# Side-chain changes in a nanobody against a Spirurina WH1 domain-containing protein

The starting design was a 124-residue nanobody (VHH) modelled against a WH1 domain-containing protein from Spirurina, possibly a single domain of it. All structures and outcomes here are computed predictions, and none was checked by experiment.

Target: MLNASENEILYSLLGHDCISLAAGVVQLLRADPHNARVWTRAHVGVVSLVKDYPKRSYFLRLYEIFKNKFVWEQMLYKNFRVSSTATCPNLLTFEGDECMYGLNFSDREEAINFKAHLDKRFEQEQKTGRCN

Starting design: QVQLVESGGGLVQAGGSLRLSCAASRRTFSNYAFAWFRQAPGKEREFVAKISYNGIFTTYGDSVKGRFTISRDNAEYLVYLQMDSLKPEDTAVYYCAASERARFWTGPEFFDYWGQGTQVTVSS

Structure prediction before any mutation:
């Protein structure tokens, strides 16, 4: 869980007209383009599920909070969802813009809460798609 | 629903250059990944290039890598394909395609919206 000081830095980095719905400390992993069973670490930082009102979209945004840097984003495209396994419950995986990515949470409770917000967002999206 | 309209096709000599444009629906442009595909007579549709919703990631088919450049202008709702060092084998109908499911996959089944196509003919 982020402490109060860490949350203050995150709020500063989110910027105007954006809100964080969930956050956690992660390693951002990238699948190796030549071997999808191999992860490489792209970044370590705080991931946030961000509602961006000007862009009218949700994003995963990654911040190196102690360097005051925004370092990576992924838009929640139509039907976006994450996967996890029983053997790696802290690892949330998804298809990203460049490759498969993994959010490897350091804290189980952060992983659970983060996934719950993503699942809720996915379910809400399915309700607005009434006709095929 | 996205409408896509290609333009800029035509006849060009081998070694020449051509720039294709794809005009897309204004309100949803920034939510889509875009791609160019091409189809020569008697052949299957071939992936040419793809660009992510924010323009940061691009992918190219092996046959065009180093010669073609995809770009996008989010302010004007345009996608471009700059084609340099053209060869007779580049002769095809070129299609603009869009996907709301912005992912790294490049098969035509991952693209939901298609333009009507623009003819490019490269003479020897």
């Amino acid at each position: 869980m982020l402490n109060a000081s860490e949350n203050e830095i995150l709020y500063s980095l989110l910027g105007h007209d954006c809100i964080s719905l969930a956050a956690g400390v992660v390693q951002l992993l990238r699948a190796d383009p030549h071997n999808a069973r191999v992860w490489t670490r792209a970044h370590v930082g705080v991931v946030s599920l961000v509602k961006d009102y000007p862009k009218r979209s949700y994003f995963l945004r990654l911040y190196e909070i102690f360097k005051n840097k925004f370092v990576w984003e992924q838009m929640l495209y139509k039907n976006f969802r994450v996967s996890s396994t029983a053997t790696c419950p802290n690892l949330l995986t998804f298809e990203g813009d460049e490759c498969m990515y993994g959010l490897n949470f350091s804290d189980r409770e952060e992983a659970i809460n983060f996934k719950a917000h993503l699942d809720k967002r996915f379910e809400q999206e399915q309700k607005t798609g009434r006709c095929n | 629903q996205v409408q896509l309209v290609e333009s800029g096709g035509g006849l060009v000599q081998a070694g020449g250059s051509l720039r294709l444009s794809c005009a897309a629906s204004r309100r949803t442009f920034s939510n889509y990944a875009f791609a160019w595909f091409r189809q020569a007579p008697g052949k299957e549709r071939e992936f040419v290039a793809k660009i992510s919703y924010n323009g940061i990631f691009t992918t190219y088919g092996d046959s065009v890598k180093g010669r073609f450049t995809i770009s996008r202008d989010n302010a004007e709702y345009l996608v471009y394909l700059q084609m340099d060092s053209l060869k007779p084998e580049d002769t095809a109908v070129y299609y603009c395609a869009a996907s709301e499911r912005a992912r790294f996959w490049t098969g035509p089944e991952f693209f939901d919206y298609w333009g009507q196509g623009t003819q490019v003919t490269v003479s020897s």

Residues are numbered sequentially along each chain, not by an antibody scheme. From CDR2, Tyr53 lay against target Phe59, Met75 and Asp97, and both Tyr53 and Asn54 hydrogen-bonded to target Glu73. CDR3 reached target Tyr77 and Lys78 and ran along the acidic stretch from Glu95 to Met100. Each mutant was made from, and compared with, the best design up to that point, called the working design.

## R101N

Binder Arg101, in CDR3, only grazed target Tyr77 and Lys78. Replacing it with asparagine gave a predicted gain and was kept. Asn101 brushed the same residues and Asn79, while binder Asn31 gained contact with target Met75, and binder Tyr53 with target Glu73. Removing a positive charge near Lys78 may have helped.

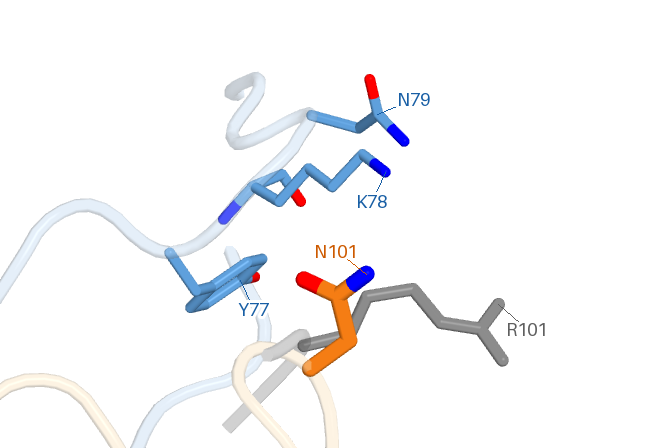
R101N beside target Tyr77, Lys78 and Asn79, with the old side chain gray, the new one orange and target residues blue. Throughout, dashed lines are the polar contacts of just the one model drawn; the description keeps to bonds found in a majority of the models.

## F57R

In CDR2, Phe57 rested on target Asp97 and Glu98. Arginine here was predicted to be damaging and was dropped. It formed a salt bridge with Glu98, and binder Ala102 gained a backbone hydrogen bond to Asp97, but binder positions 52, 53 and 57 lost their packing against Asp97. That loss probably outweighed the new bonds.

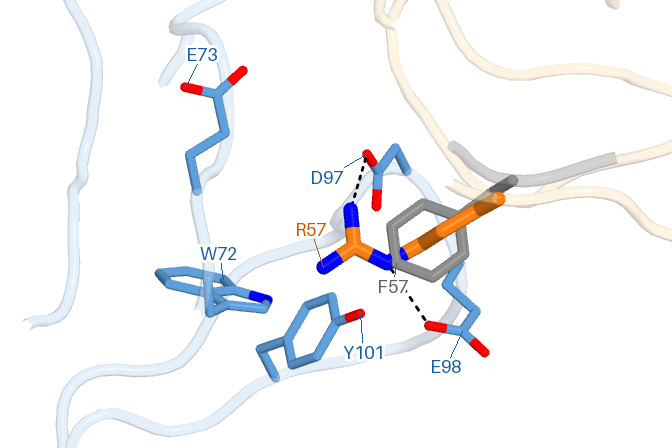
F57R with target Trp72, Glu73, Asp97, Glu98 and Tyr101.

## N31K

Asn31, in CDR1, hydrogen-bonded to target Ser57 and touched Met75. Lysine was predicted to be harmless but no better, so asparagine stayed. Lys31 kept the Met75 contact and bonded to the backbone of target Arg56 instead, apparently an even trade.

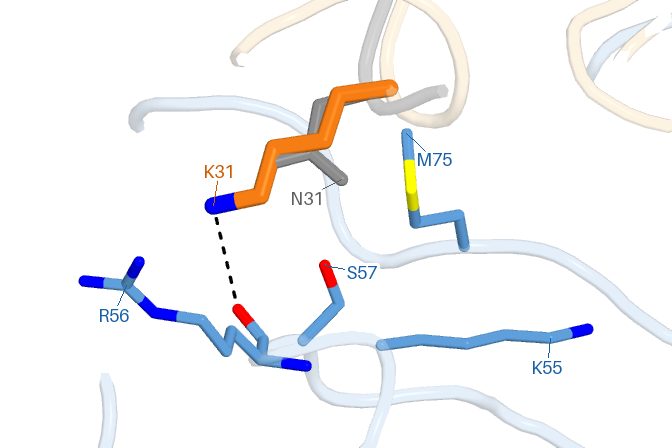
N31K with target Lys55, Arg56, Ser57 and Met75.

## W105Y

Trp105, in CDR3, lay against target Glu95 and hydrogen-bonded to it. With tyrosine, predicted binding was stronger, and the change joined the working design. Tyr105 preserved both interactions, and binder Asn101 settled against target Tyr77. The smaller ring may have let the loop sit more closely.

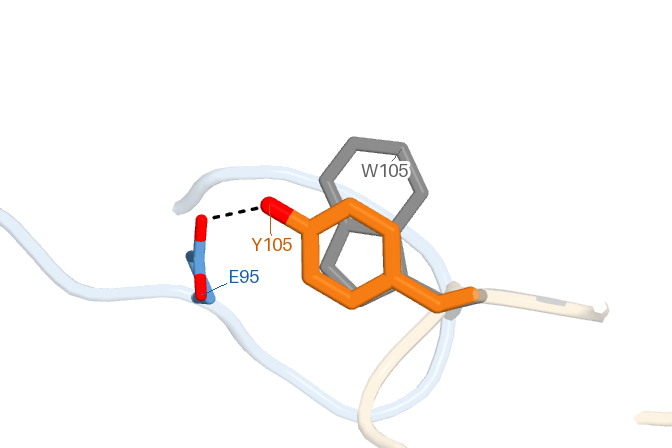
W105Y beside target Glu95.

## E100K

Binder Glu100, in CDR3, had only glancing contact with target Tyr77 and Lys78 at this stage. Reversing its charge brought a predicted loss, and glutamate was retained. Lys100 merely skimmed target Tyr77 and Asn132, and was plausibly repelled by Lys78, the glutamate's salt-bridge partner in the starting design.

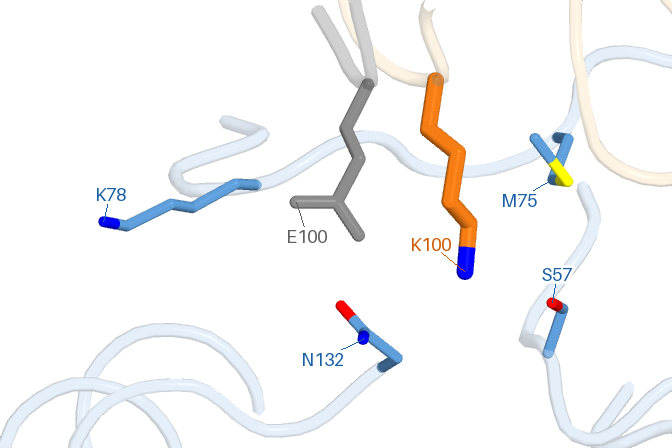
E100K with target Ser57, Met75, Lys78 and Asn132.

## F104R

Phe104, in CDR3, nestled against target Glu95, Glu98, Cys99 and Met100, with a backbone-to-backbone hydrogen bond to Gly96. Arginine was predicted to be severely damaging and was discarded. The complex could no longer be modelled reliably. Despite the acidic neighbors, a flexible charged chain apparently could not replace the ring's broad nonpolar surface.

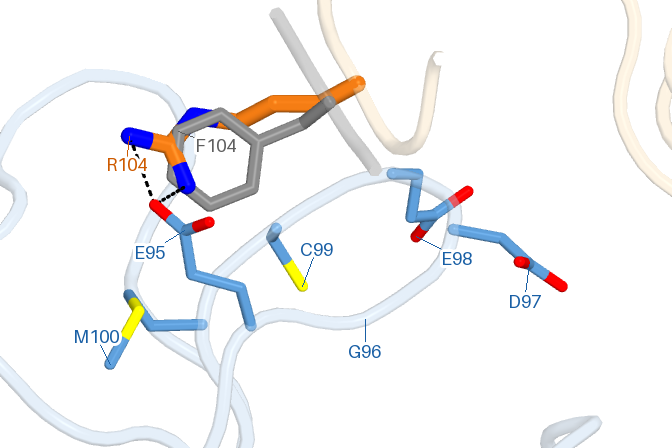
F104R against the target stretch from Glu95 to Met100.

## F104Y

The same phenylalanine, lying along target Glu95 to Met100, was next changed to tyrosine. This was predicted to be tolerated, without advantage, and Phe104 remained. Tyr104 reproduced the packing and the backbone bond, suggesting that the ring did the work and the hydroxyl added little.

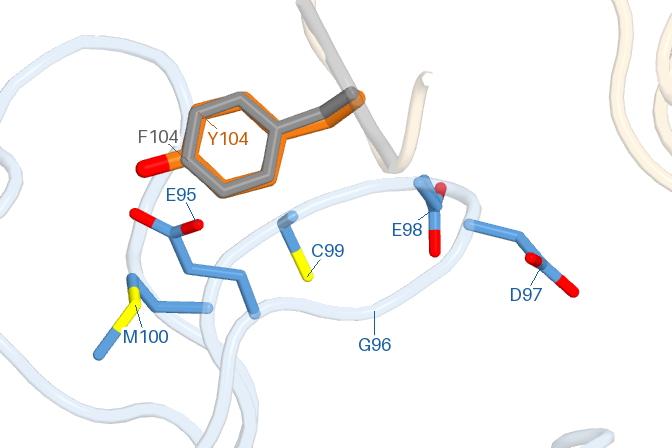
F104Y against the target stretch from Glu95 to Met100.

## F104K

Lysine then took the place of Phe104 against target Glu95, Glu98, Cys99 and Met100. Predicted binding was far weaker, and the mutant was set aside. As with arginine, no dependable binding arrangement emerged, again implying that shape mattered more here than complementary charge.

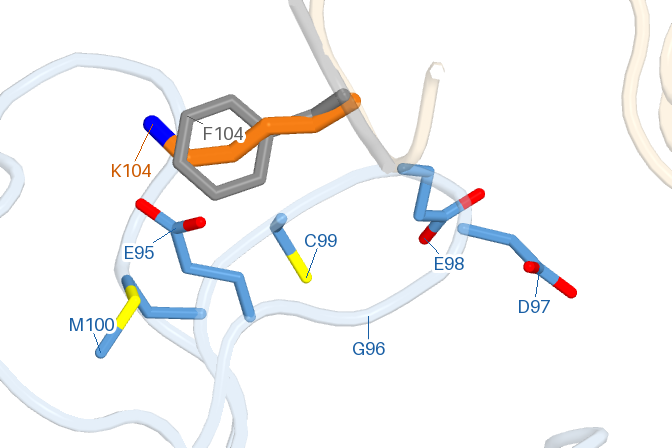
F104K against the target stretch from Glu95 to Met100.

## R103G

Arg103, in CDR3, leaned on target Tyr77 and Glu95 and formed a salt bridge with the latter. Glycine caused a large predicted loss and was not kept. The nanobody's placement became uncertain. Glycine removes both charge and packing surface and can loosen a loop, and any of these may have contributed.

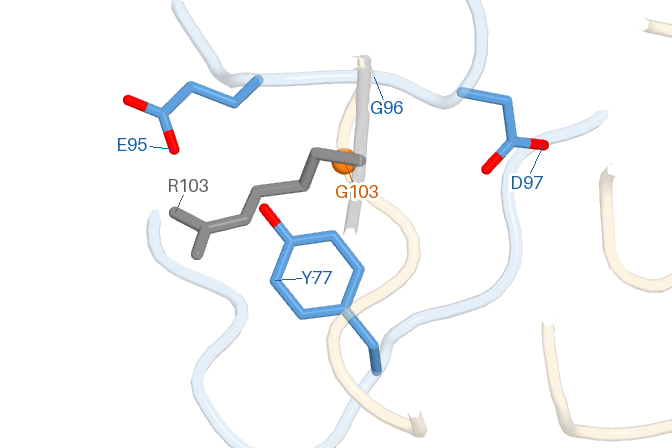
R103G with target Tyr77, Glu95, Gly96 and Asp97.

## S52N/F57Y

In CDR2, Ser52 touched target Asp97, while Phe57 covered Asp97 and Glu98. Changing them to asparagine and tyrosine was predicted to be advantageous, and both were carried forward. Asn52 added a hydrogen bond to Asp97, Tyr57 rested on Glu98 alone, and binder Glu100 closed onto target Lys78. The new bond is a plausible cause, but neither change was tried separately.

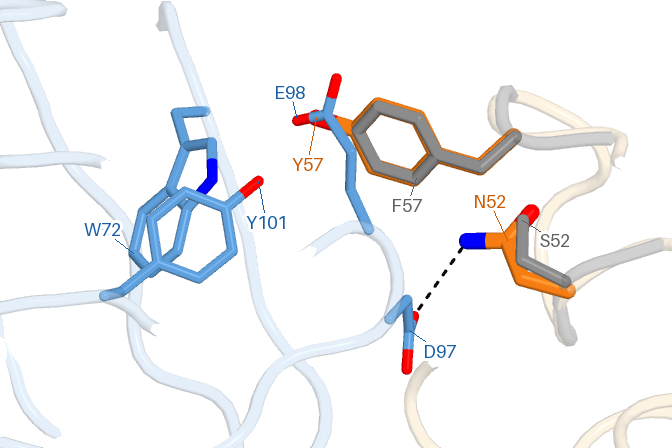
S52N/F57Y with target Trp72, Asp97, Glu98 and Tyr101.

## Y57D

Binder Tyr57, whose ring lay on target Glu98, was changed to aspartate. The predicted effect was very harmful, so tyrosine stayed. Asp57 still touched Glu98 but placed a negative charge beside it and Asp97. Binder Tyr53 gained a hydrogen bond to Asp97, but both it and Asn54 lost their hold on target Glu73. Repulsion, along with loss of the ring, probably shifted CDR2.

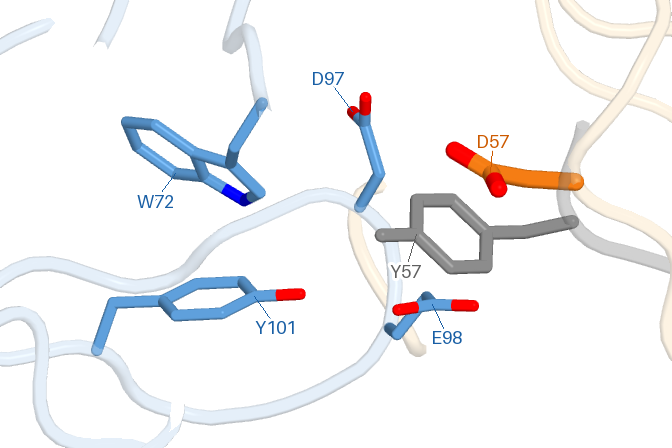
Y57D with target Trp72, Asp97, Glu98 and Tyr101.

## N31R/F110Y

Binder Asn31 hydrogen-bonded to target Ser57, whereas Phe110, in CDR3, had no lasting contact with the target. Introducing arginine and tyrosine left predicted binding essentially unchanged, and neither was adopted. Arg31 kept the Ser57 bond and reached target Met75 to no evident benefit, while Tyr110 stayed out of the interface.

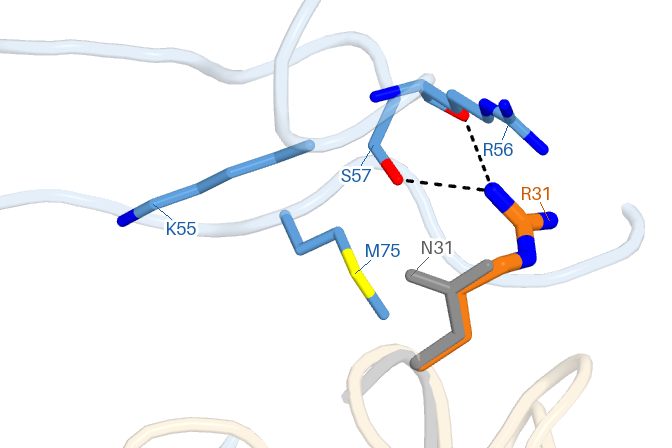
The N31R change with target Lys55, Arg56, Ser57 and Met75.

## N101F

Binder Asn101 sat against target Tyr77. Phenylalanine was predicted to be harmful, and asparagine was retained. The ring contacted both Tyr77 and Lys78, so lost contacts do not explain the result. Since asparagine also outperformed arginine, this position may suit a small polar side chain.

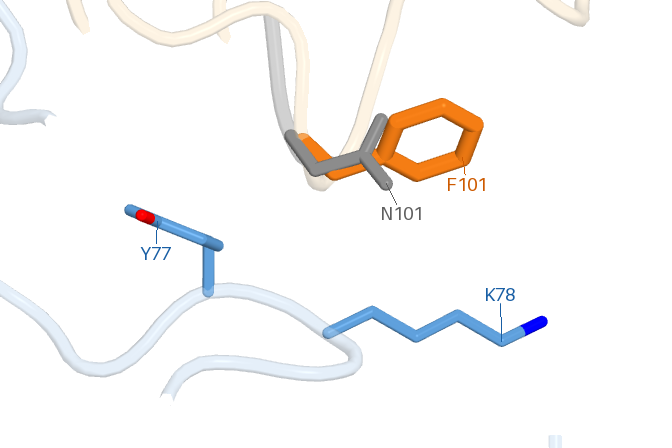
N101F with target Tyr77 and Lys78.

## N54H/Y105I

Binder Asn54 hydrogen-bonded to target Glu73, and binder Tyr105 both bonded to and lay against target Glu95. Substituting histidine and isoleucine produced a large predicted loss, and the pair was rejected. No trustworthy model of the complex resulted. Isoleucine cannot make the side-chain bond to Glu95, and histidine may fit poorly at Glu73, but their effects could not be separated.

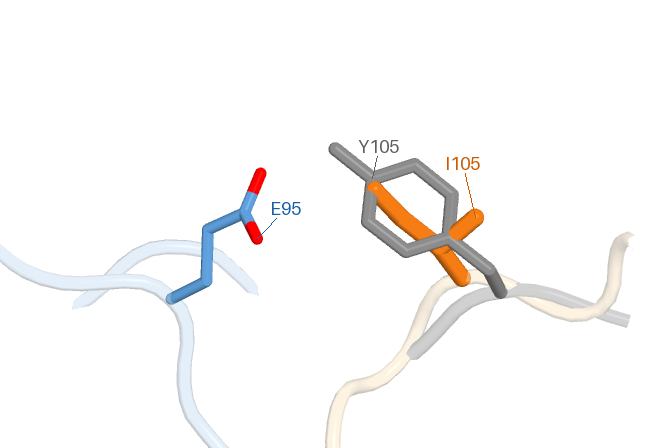
The Y105I change beside target Glu95.

## N31R

Asn31, the binder's hydrogen-bond partner for target Ser57, was changed to arginine on its own. The change was predicted to be neutral and was not kept. Like lysine earlier, Arg31 bonded to the backbone of target Arg56 and touched Met75, while binder Glu100 lost its packing against target Lys78. Position 31 appeared to accept several polar side chains.

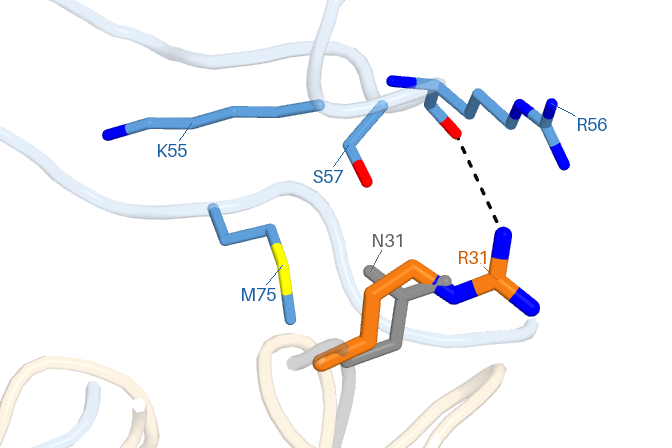
N31R with target Lys55, Arg56, Ser57 and Met75.

## The final design and what the target favors

The best design overall carried S52N/F57Y/R101N/W105Y. Its predicted binding was far stronger than that of the starting design, and its interface was modelled with confidence.

Final design: QVQLVESGGGLVQAGGSLRLSCAASRRTFSNYAFAWFRQAPGKEREFVAKINYNGIYTTYGDSVKGRFTISRDNAEYLVYLQMDSLKPEDTAVYYCAASENARFYTGPEFFDYWGQGTQVTVSS

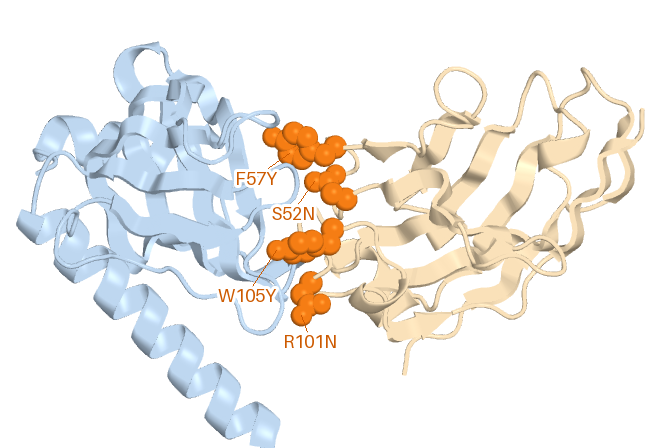
The final complex, with the target pale blue, the binder pale orange and side chains differing from the start as orange spheres.

The predictions favor a binder that meets this acidic surface with aromatic rings and well-placed hydrogen-bond donors. In CDR3, that means arginine at 103 to pair with target Glu95, phenylalanine or tyrosine at 104 along Glu95 to Met100, and tyrosine in preference to tryptophan at 105. Near target Tyr77 and Lys78, they favor glutamate at binder position 100 and a small polar residue such as asparagine at 101.

In CDR2, they favor Asn52 together with Tyr57 at target Asp97 and Glu98. Binder Tyr53 and Asn54 held target Glu73 in the final model, although Tyr53 was never varied and Asn54 never alone. In CDR1, asparagine, lysine and arginine served about equally at 31.

The models argue against charged replacements for the rings at binder positions 57 and 104, even positive ones that seem to complement the target. They also disfavor glycine at 103, lysine at 100, bulky side chains at 101, and the combination of His54 with Ile105.